# A nanobody against PTS galactitol transporter subunit IIA

Our starting design was a 117-residue nanobody, modelled against a patch of helices and loops on a bacterial target, PTS galactitol transporter subunit IIA.

The target: MSSETVQSGAPQSGTPVLRRKVTVVNTRGLHARAAAKLVTLAERYSACMNIVHDGQSVPACSIMGLMMLGAGKGSTITVEAEGWDAREALDGVAGLIEAGFHED

The starting nanobody: EVQLVESGGGLVQPGRSLTLSCAASGSTSDDYVDGWYRQAPGKQRELVAAISDDISAYADSVKGRFTISRDNAKNSIYLQMNSLRPEDTALYYCARRLFGGGGPLYWGQGTQVTVSS

The two are predicted to dock like this:
């Protein structure tokens, strides 16, 4: 079990923003179909989630934003989650990314 | 290296349609995403539509009115704009982002769309 770094100063009291760096491992990276899988998974959680790459932050629910991030194989992205199920959401989405979006 | 040239803009009345075209050249990969951005005076540039493979996505403000499409044989990207409103007035840019290398976002020079009586 890994514990994510808790950021002090979270926007909502009592629910800190969890962050986890994840490396993209599948050949095509965070392309359109991978983005669709990520959005579908993220929508199962109540947590507010963002995906950060190269200084750009997009909502995990935005296929259009995810597609335009350009996160290719070998890229390091940060998954952010905030809310009562943030840990479950973070673990789920990070796991999908680490599994290469089940593409390779 | 990638060059993008937009065309098809103009002055139209509210409720009418326009089709924007973007001719791409110089691409070195099949692994990319194309998008249309727009920038109204005094506002920040915003992404309104994106397409990669067989998946397209839209900003809420244009959903149901705009359609992005691509003709790979002509290496061209299109934006069909229906039911145009004055708030769609903007400079429209075609953009391409190559995957797998962290390459830059390539831009065209833009085509003006003005929706006014």
């Amino acid at each position: 079990m890994s514990s994510e770094t808790v950021q002090s100063g979270a926007p909502q009291s009592g629910t800190p923003v969890l962050r986890r760096k994840v490396t993209v491992v599948n050949t095509r990276g965070l392309h359109a179909r991978a983005a669709a899988k990520l959005v579908t998974l993220a929508e199962r959680y109540s947590a507010c989630m963002n995906i950060v790459h190269d200084g750009q932050s997009v909502p995990a629910c935005s296929i259009m934003g995810l597609m335009m991030l350009g996160a290719g194989k070998g890229s390091t992205i940060t998954v952010e989650a905030e809310g009562w199920d943030a840990r479950e959401a973070l673990d789920g989405v990070a796991g999908l990314i680490e599994a290469g979006f089940h593409e390779d | 290296e990638v060059q993008l040239v937009e065309s098809g803009g103009g002055l139209v009345q509210p409720g009418r349609s326009l089709t924007l075209s973007c001719a791409a050249s110089g691409s070195t990969s099949d692994d990319y995403v194309d998008g249309w951005y727009r920038q109204a005076p005094g506002k920040q540039r915003e992404l309104v539509a994106a397409i990669s493979d067989d998946i397209s996505a839209y900003a809420d403000s244009v959903k149901g009115r705009f359609t992005i499409s691509r003709d790979n044989a002509k290496n061209s990207i299109y934006l069909q704009m229906n039911s145009l409103r004055p708030e769609d007035t903007a400079l429209y840019y075609c953009a391409r982002r190559l995957f797998g290398g962290g390459g830059p976002l390539y831009w065209g020079q833009g085509t003006q769309v003005t929706v006014s009586s």

Numbering ran sequentially along each chain, without an antibody scheme. Each effect came from comparing predicted interfaces, so structures and outcomes alike were computed rather than measured.

At the centre of the site were three helical target methionines, M64, M67 and M68. The binder covered them with V33 from CDR1, A50 and A57 from CDR2, and the framework residues Y37 and L47. Around that core, binder D31 and D53 formed salt bridges with target R28, and binder I55 lay against target A32 and R33. In CDR3, R97 hydrogen-bonded to the backbone of target M68 and touched G70, while the binder's F99 rested on target L30, H31 and G70. This design was our first baseline.

## The methionine patch and its rim

With V33M/I55W, predicted affinity for the target fell sharply. Valine had covered target M67 and M68, and isoleucine had met A32 and R33. Both replacements were larger, and the variant could not be placed reliably on the target. Crowding was a plausible cause, though the pair did not show which mutation was responsible.

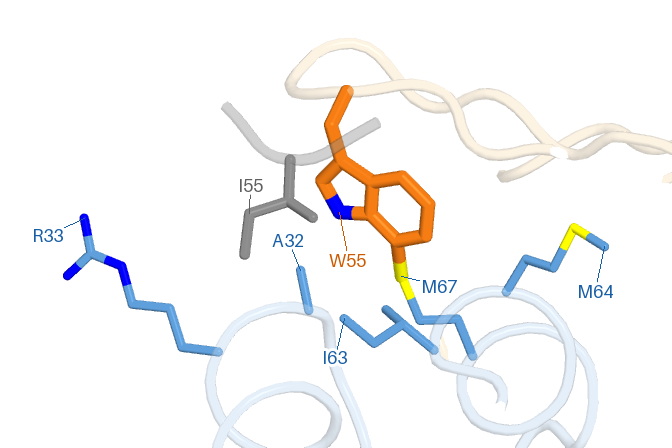
I55W is shown near target A32, R33, I63 and M67, with the old side chain in gray, the new in orange and target residues in blue. In every panel, a dashed line is a polar contact in that particular model; the discussion ignores those that don't recur across predictions.

F99L left the nanobody about as good a predicted binder. Leucine kept the contacts with target H31 and G70 and gave up L30, suggesting that an aliphatic side chain could do much of the ring's work. The baseline kept phenylalanine.

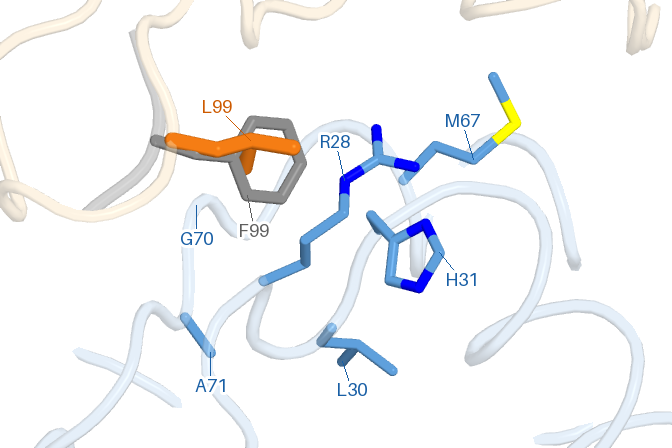
F99L is shown beside target L30, H31 and G70.

For A59M/L105Y, the computed verdict was roughly neutral for binding. Binder position 59 only grazed target M64 with either side chain. Where leucine at 105 had just reached target M68, tyrosine lay against Q56 and M68 and hydrogen-bonded to the M68 backbone. Binder F99 also picked up target A71 and G72. The contacts did not explain why these additions brought no gain, and neither mutation was kept.

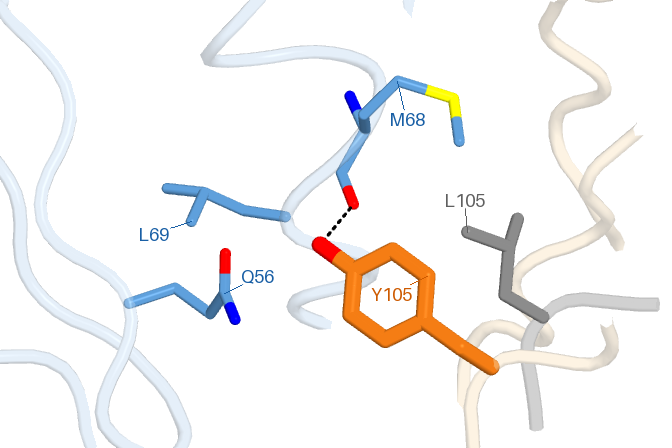
L105Y is shown with target Q56, M68 and L69.

When A57V/F99L was introduced, the prediction was impaired binding. Alanine had sat against target M64 and phenylalanine against L30, H31 and G70, but now no dependable arrangement emerged. Since F99L alone had been tolerated, suspicion fell on the valine.

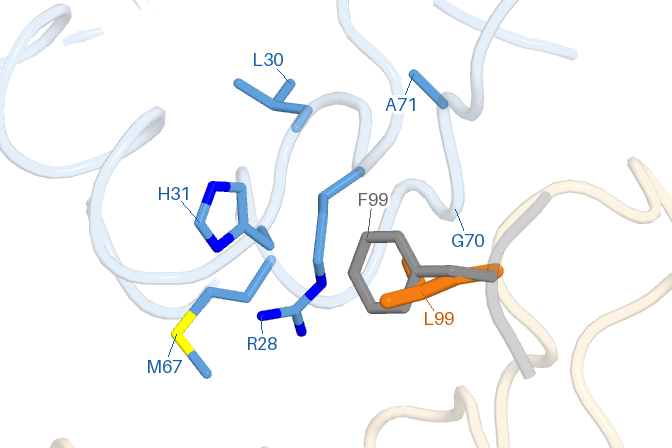
The F99L mutation of this pair is shown near target L30, H31 and G70.

Judged against the baseline, the modelled hold of A57V/R97Q was far looser. Glutamine was shorter than the arginine that had reached the backbone of target M68, and it lacked the charge. However, the complex was too uncertain to read, and with valine again at 57, we could not single out glutamine.

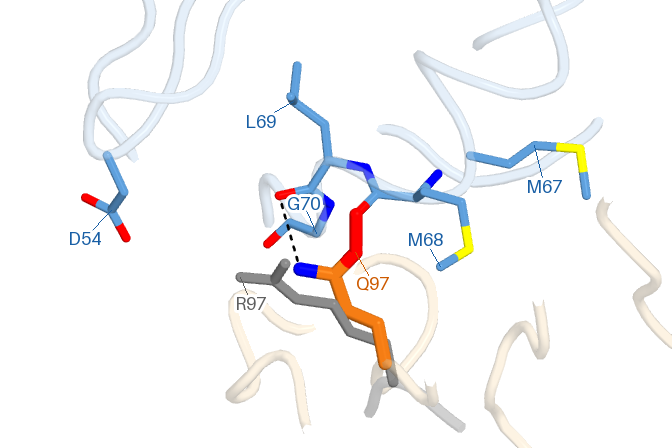
R97Q is shown with target D54, M68, L69 and G70.

With R97L, affinity was expected to stay about the same. Leucine lost the hydrogen bond to the backbone of target M68, but it leaned on that residue and still met G70. Nonpolar contact may have made up for the missing bond. Arginine stayed in the baseline.

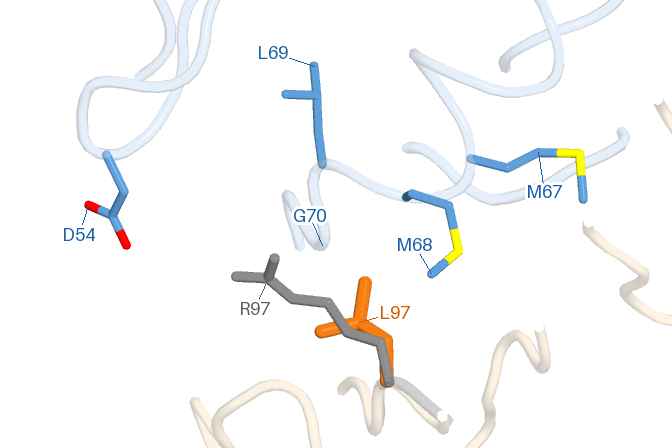
R97L is shown beside target M68, L69 and G70.

A57V alone made the nanobody a much weaker predicted binder. Alanine's methyl group had fitted against target M64, and with two more methyls the binder had no well-defined position. This suggested very little spare room, and it could account for the losses in both pairs containing A57V. Why the pair with F99L suffered less remained unclear.

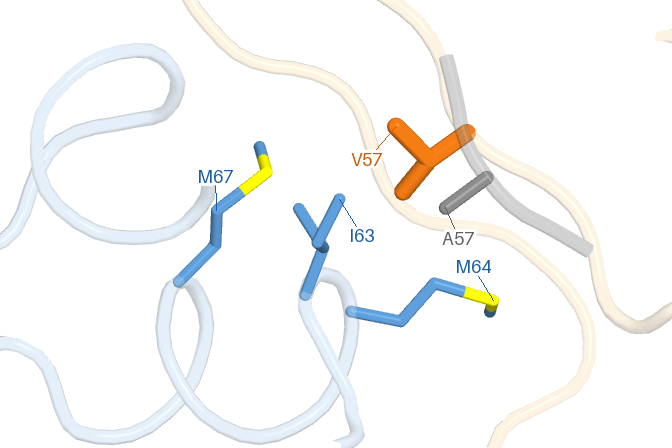
A57V is shown with target I63, M64 and M67.

For V33I, the computed verdict was destabilizing for binding. Valine had touched target M67 and M68, whereas the isoleucine variant gave no trustworthy contacts. Both residues are hydrophobic and branched, so the likely trouble was one extra carbon in a snug space.

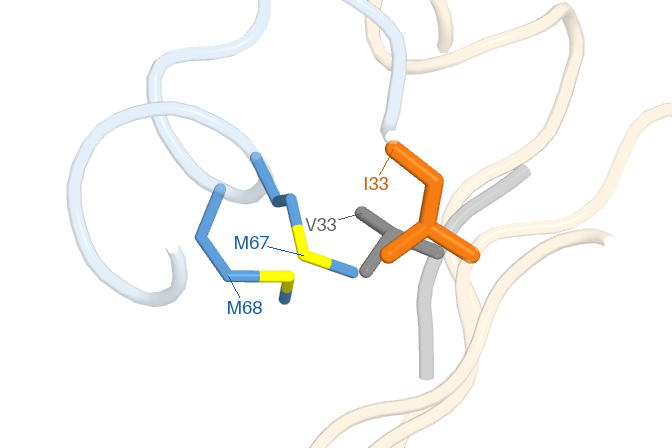
V33I is shown next to target M67 and M68.

When A50W was introduced, predicted binding was severely impaired. Alanine had lain directly against target M68, in the middle of the interface. An indole ring there probably kept the surfaces from closing, consistent with the lack of a convincing bound structure.

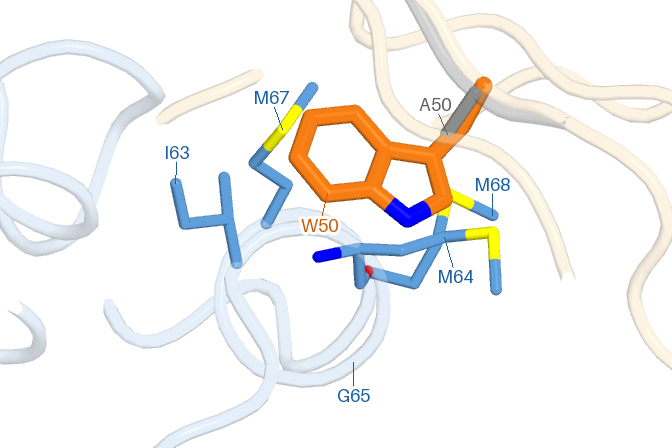
A50W, laid onto the earlier design's pose, is shown among target M64, G65, M67 and M68.

Compared with the baseline, A57W had a far looser predicted hold. Alanine's contact with target M64 gave way to an uncertain placement, as it had with valine. The position appeared to need a small side chain more than extra hydrophobic surface. Our baseline was still the starting design.

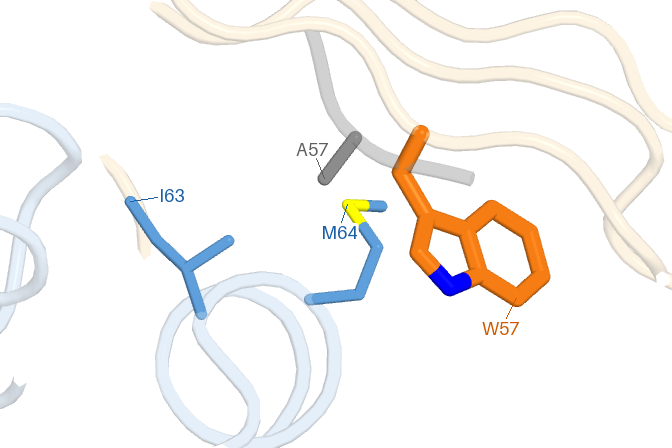
A57W is shown with target I63 and M64.

## CDR3 and the flank of CDR2

With G101P, predicted affinity increased. Glycine had made no steady contact, and proline only brushed target K73, G74 and S75. Its neighbours gained more: binder G100 formed a backbone-to-backbone hydrogen bond with target G70, binder F99 reached target G72, and binder R97 settled against target M68. Proline restricts backbone motion, so it may have held CDR3 in a shape suited to the target loop. This variant became the baseline.

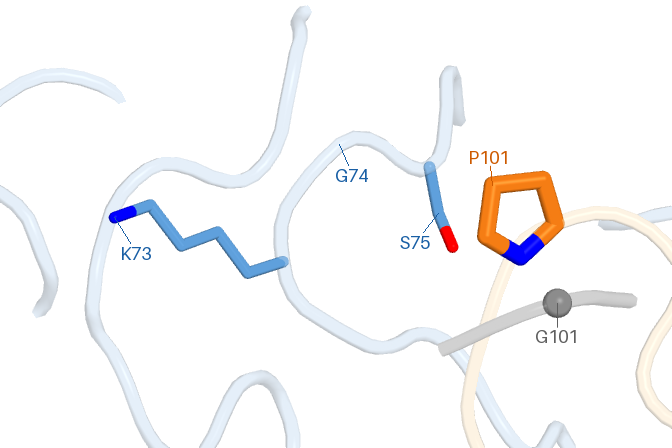
G101P is shown near target K73, G74 and S75, with the old binder laid onto the new pose.

I55F/A59S made the nanobody a stronger predicted binder. In the baseline, isoleucine touched only target A32, whereas phenylalanine spanned A32, I63 and M67. Binder A50 also gained target M64, which serine at 59 merely skimmed, as alanine had. The ring's wider hydrophobic reach seemed the likelier explanation, although neither mutation was tested alone. Both were carried forward.

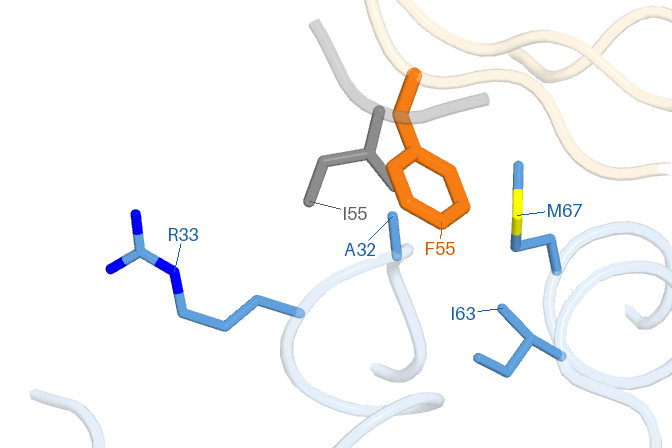
I55F is shown with target A32, R33, I63 and M67.

For Y58W, the modelled effect on binding was destabilizing. Both aromatic side chains made only glancing contact with target M64, so the contacts did not explain the loss. Tyrosine stayed.

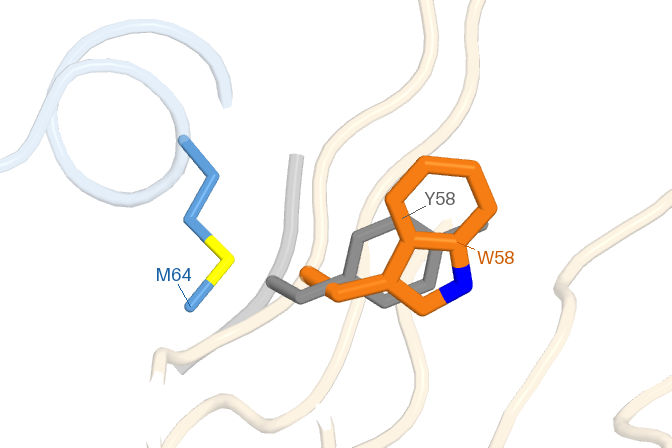
Y58W is shown near target M64.

When G100N was introduced, the computed result was impaired binding. Glycine's backbone had hydrogen-bonded to target G70 and S75. Asparagine bonded instead to the backbones of target T27 and K73, and binder P101 lost the contact it had by then with target G74. Glycine may have allowed a close fit between the loops that the new bonds could not replace.

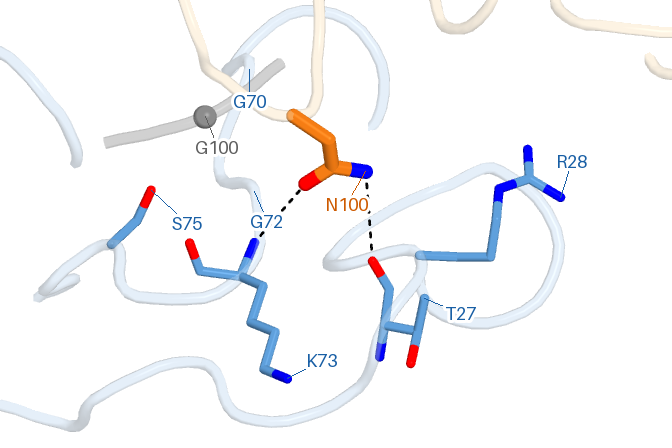
G100N is shown among target T27, G70, K73 and S75.

Judged against the baseline, the predicted hold of F99Y was neither clearly firmer nor looser. Tyrosine added hydrogen bonds to the backbones of target L30 and M67 and stayed against H31 and G70, but lost close packing with L30, A71 and G72. The exchange apparently came out even, and phenylalanine remained.

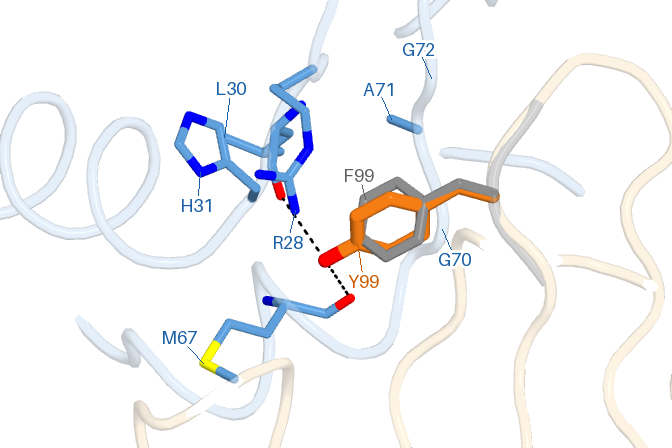
F99Y is shown with target L30, H31, M67 and G70.

## In and around the helical core

With A57I, expected affinity dropped steeply. Alanine had still been resting on target M64, and isoleucine left the binding geometry unresolved. Like valine and tryptophan, it was probably too large for the space.

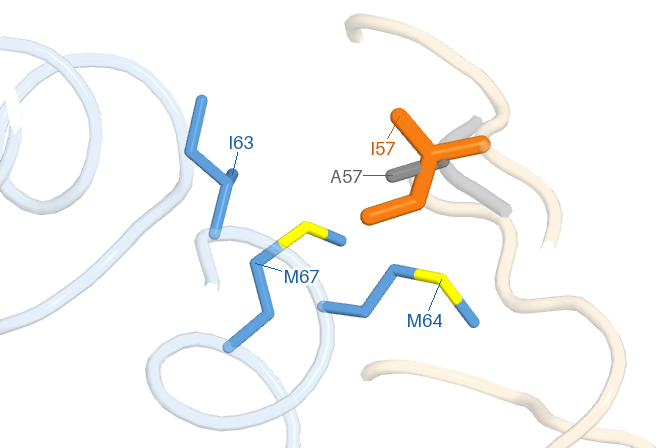
A57I is shown beside target I63, M64 and M67.

A50R left the nanobody a far weaker predicted binder. Alanine now touched both target M64 and M68, and the arginine variant yielded no credible complex. Bulk was the likely problem, as with tryptophan, perhaps compounded by burying a charge among methionines.

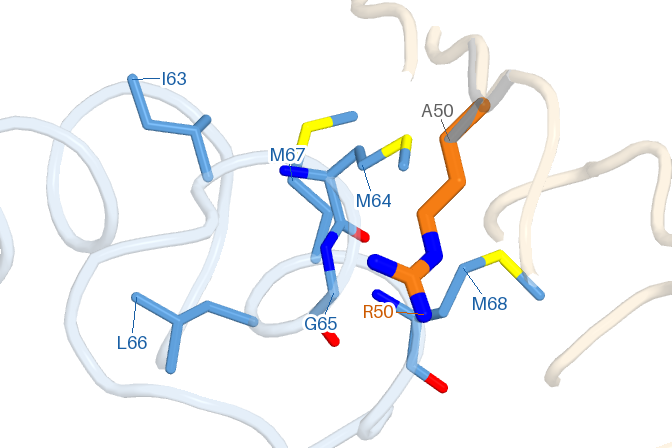
A50R, laid onto the earlier design's pose, is shown among target M64, M67 and M68.

For S52Q, the computed verdict was stabilizing for binding. Serine had scarcely reached target M67. Glutamine lay against target H31 and hydrogen-bonded to the backbone of A32. Its extra length apparently carried a polar group to a partner beyond serine's reach, and the mutation joined the baseline.

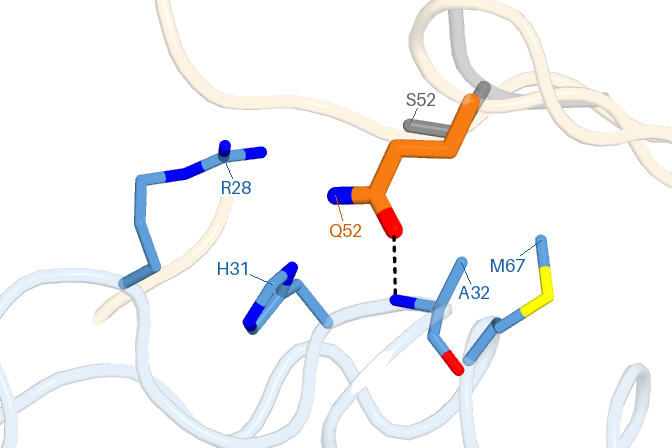
S52Q is shown with target R28, H31, A32 and M67.

When G35N/R97D was introduced, binding was predicted to be greatly impaired. In this baseline, binder R97 formed a salt bridge with target D54, hydrogen-bonded to Q56, and held M68 and L69 through packing and bonds to their backbones. Binder G35 lay just within reach of target M68. The variant had no reliable placement. Aspartate may have repelled target D54, and asparagine may have crowded M68, but their effects could not be separated. Neither was kept.

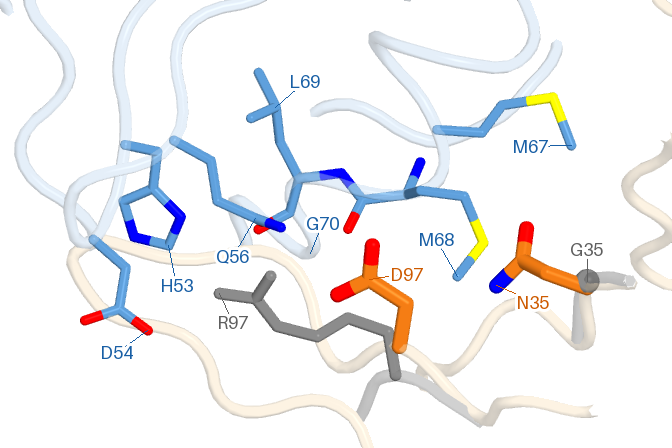
G35N/R97D, laid onto the earlier design's pose, is shown with target D54, Q56, M68 and L69.

## The interface as a whole

The best design overall carried S52Q/I55F/A59S/G101P. It was predicted to bind far better than the start, and its interface was modelled with confidence.

Its sequence: EVQLVESGGGLVQPGRSLTLSCAASGSTSDDYVDGWYRQAPGKQRELVAAIQDDFSAYSDSVKGRFTISRDNAKNSIYLQMNSLRPEDTALYYCARRLFGPGGPLYWGQGTQVTVSS

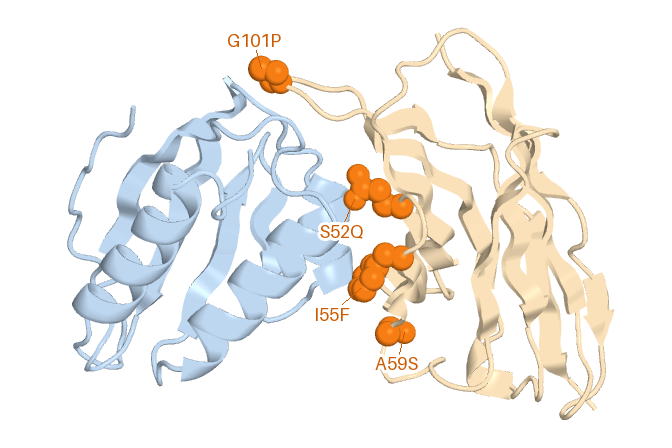
The whole final complex is shown with the target in pale blue, the binder in pale orange and the side chains that differ from the start as orange spheres.

So what did this target want from a binder? Over its M64, M67 and M68, the predictions favored a close, largely nonpolar fit, with valine at binder position 33 and alanine at 50 and 57. Binder Y37 and L47 completed that surface, and D31 and D53 paired with target R28, though these four were never varied.

At the rim, the predictions favored reach: glutamine at binder position 52 to meet the backbone of target A32, and phenylalanine at 55, tested only alongside serine at 59, to cover target I63 and M67. In CDR3 they favored glycine at 100 followed by proline at 101. Position 99 accepted phenylalanine, leucine or tyrosine. Arginine at 97 made a broad polar network in the best design, although leucine had served about as well in the starting one.

Above all, the predictions argued against enlarging binder positions 33, 50 and 57. They also disfavored Y58W, G100N and the G35N/R97D pair. Added contacts did not always help, and the designs that fared best kept the core side chains small while improving the fit around them.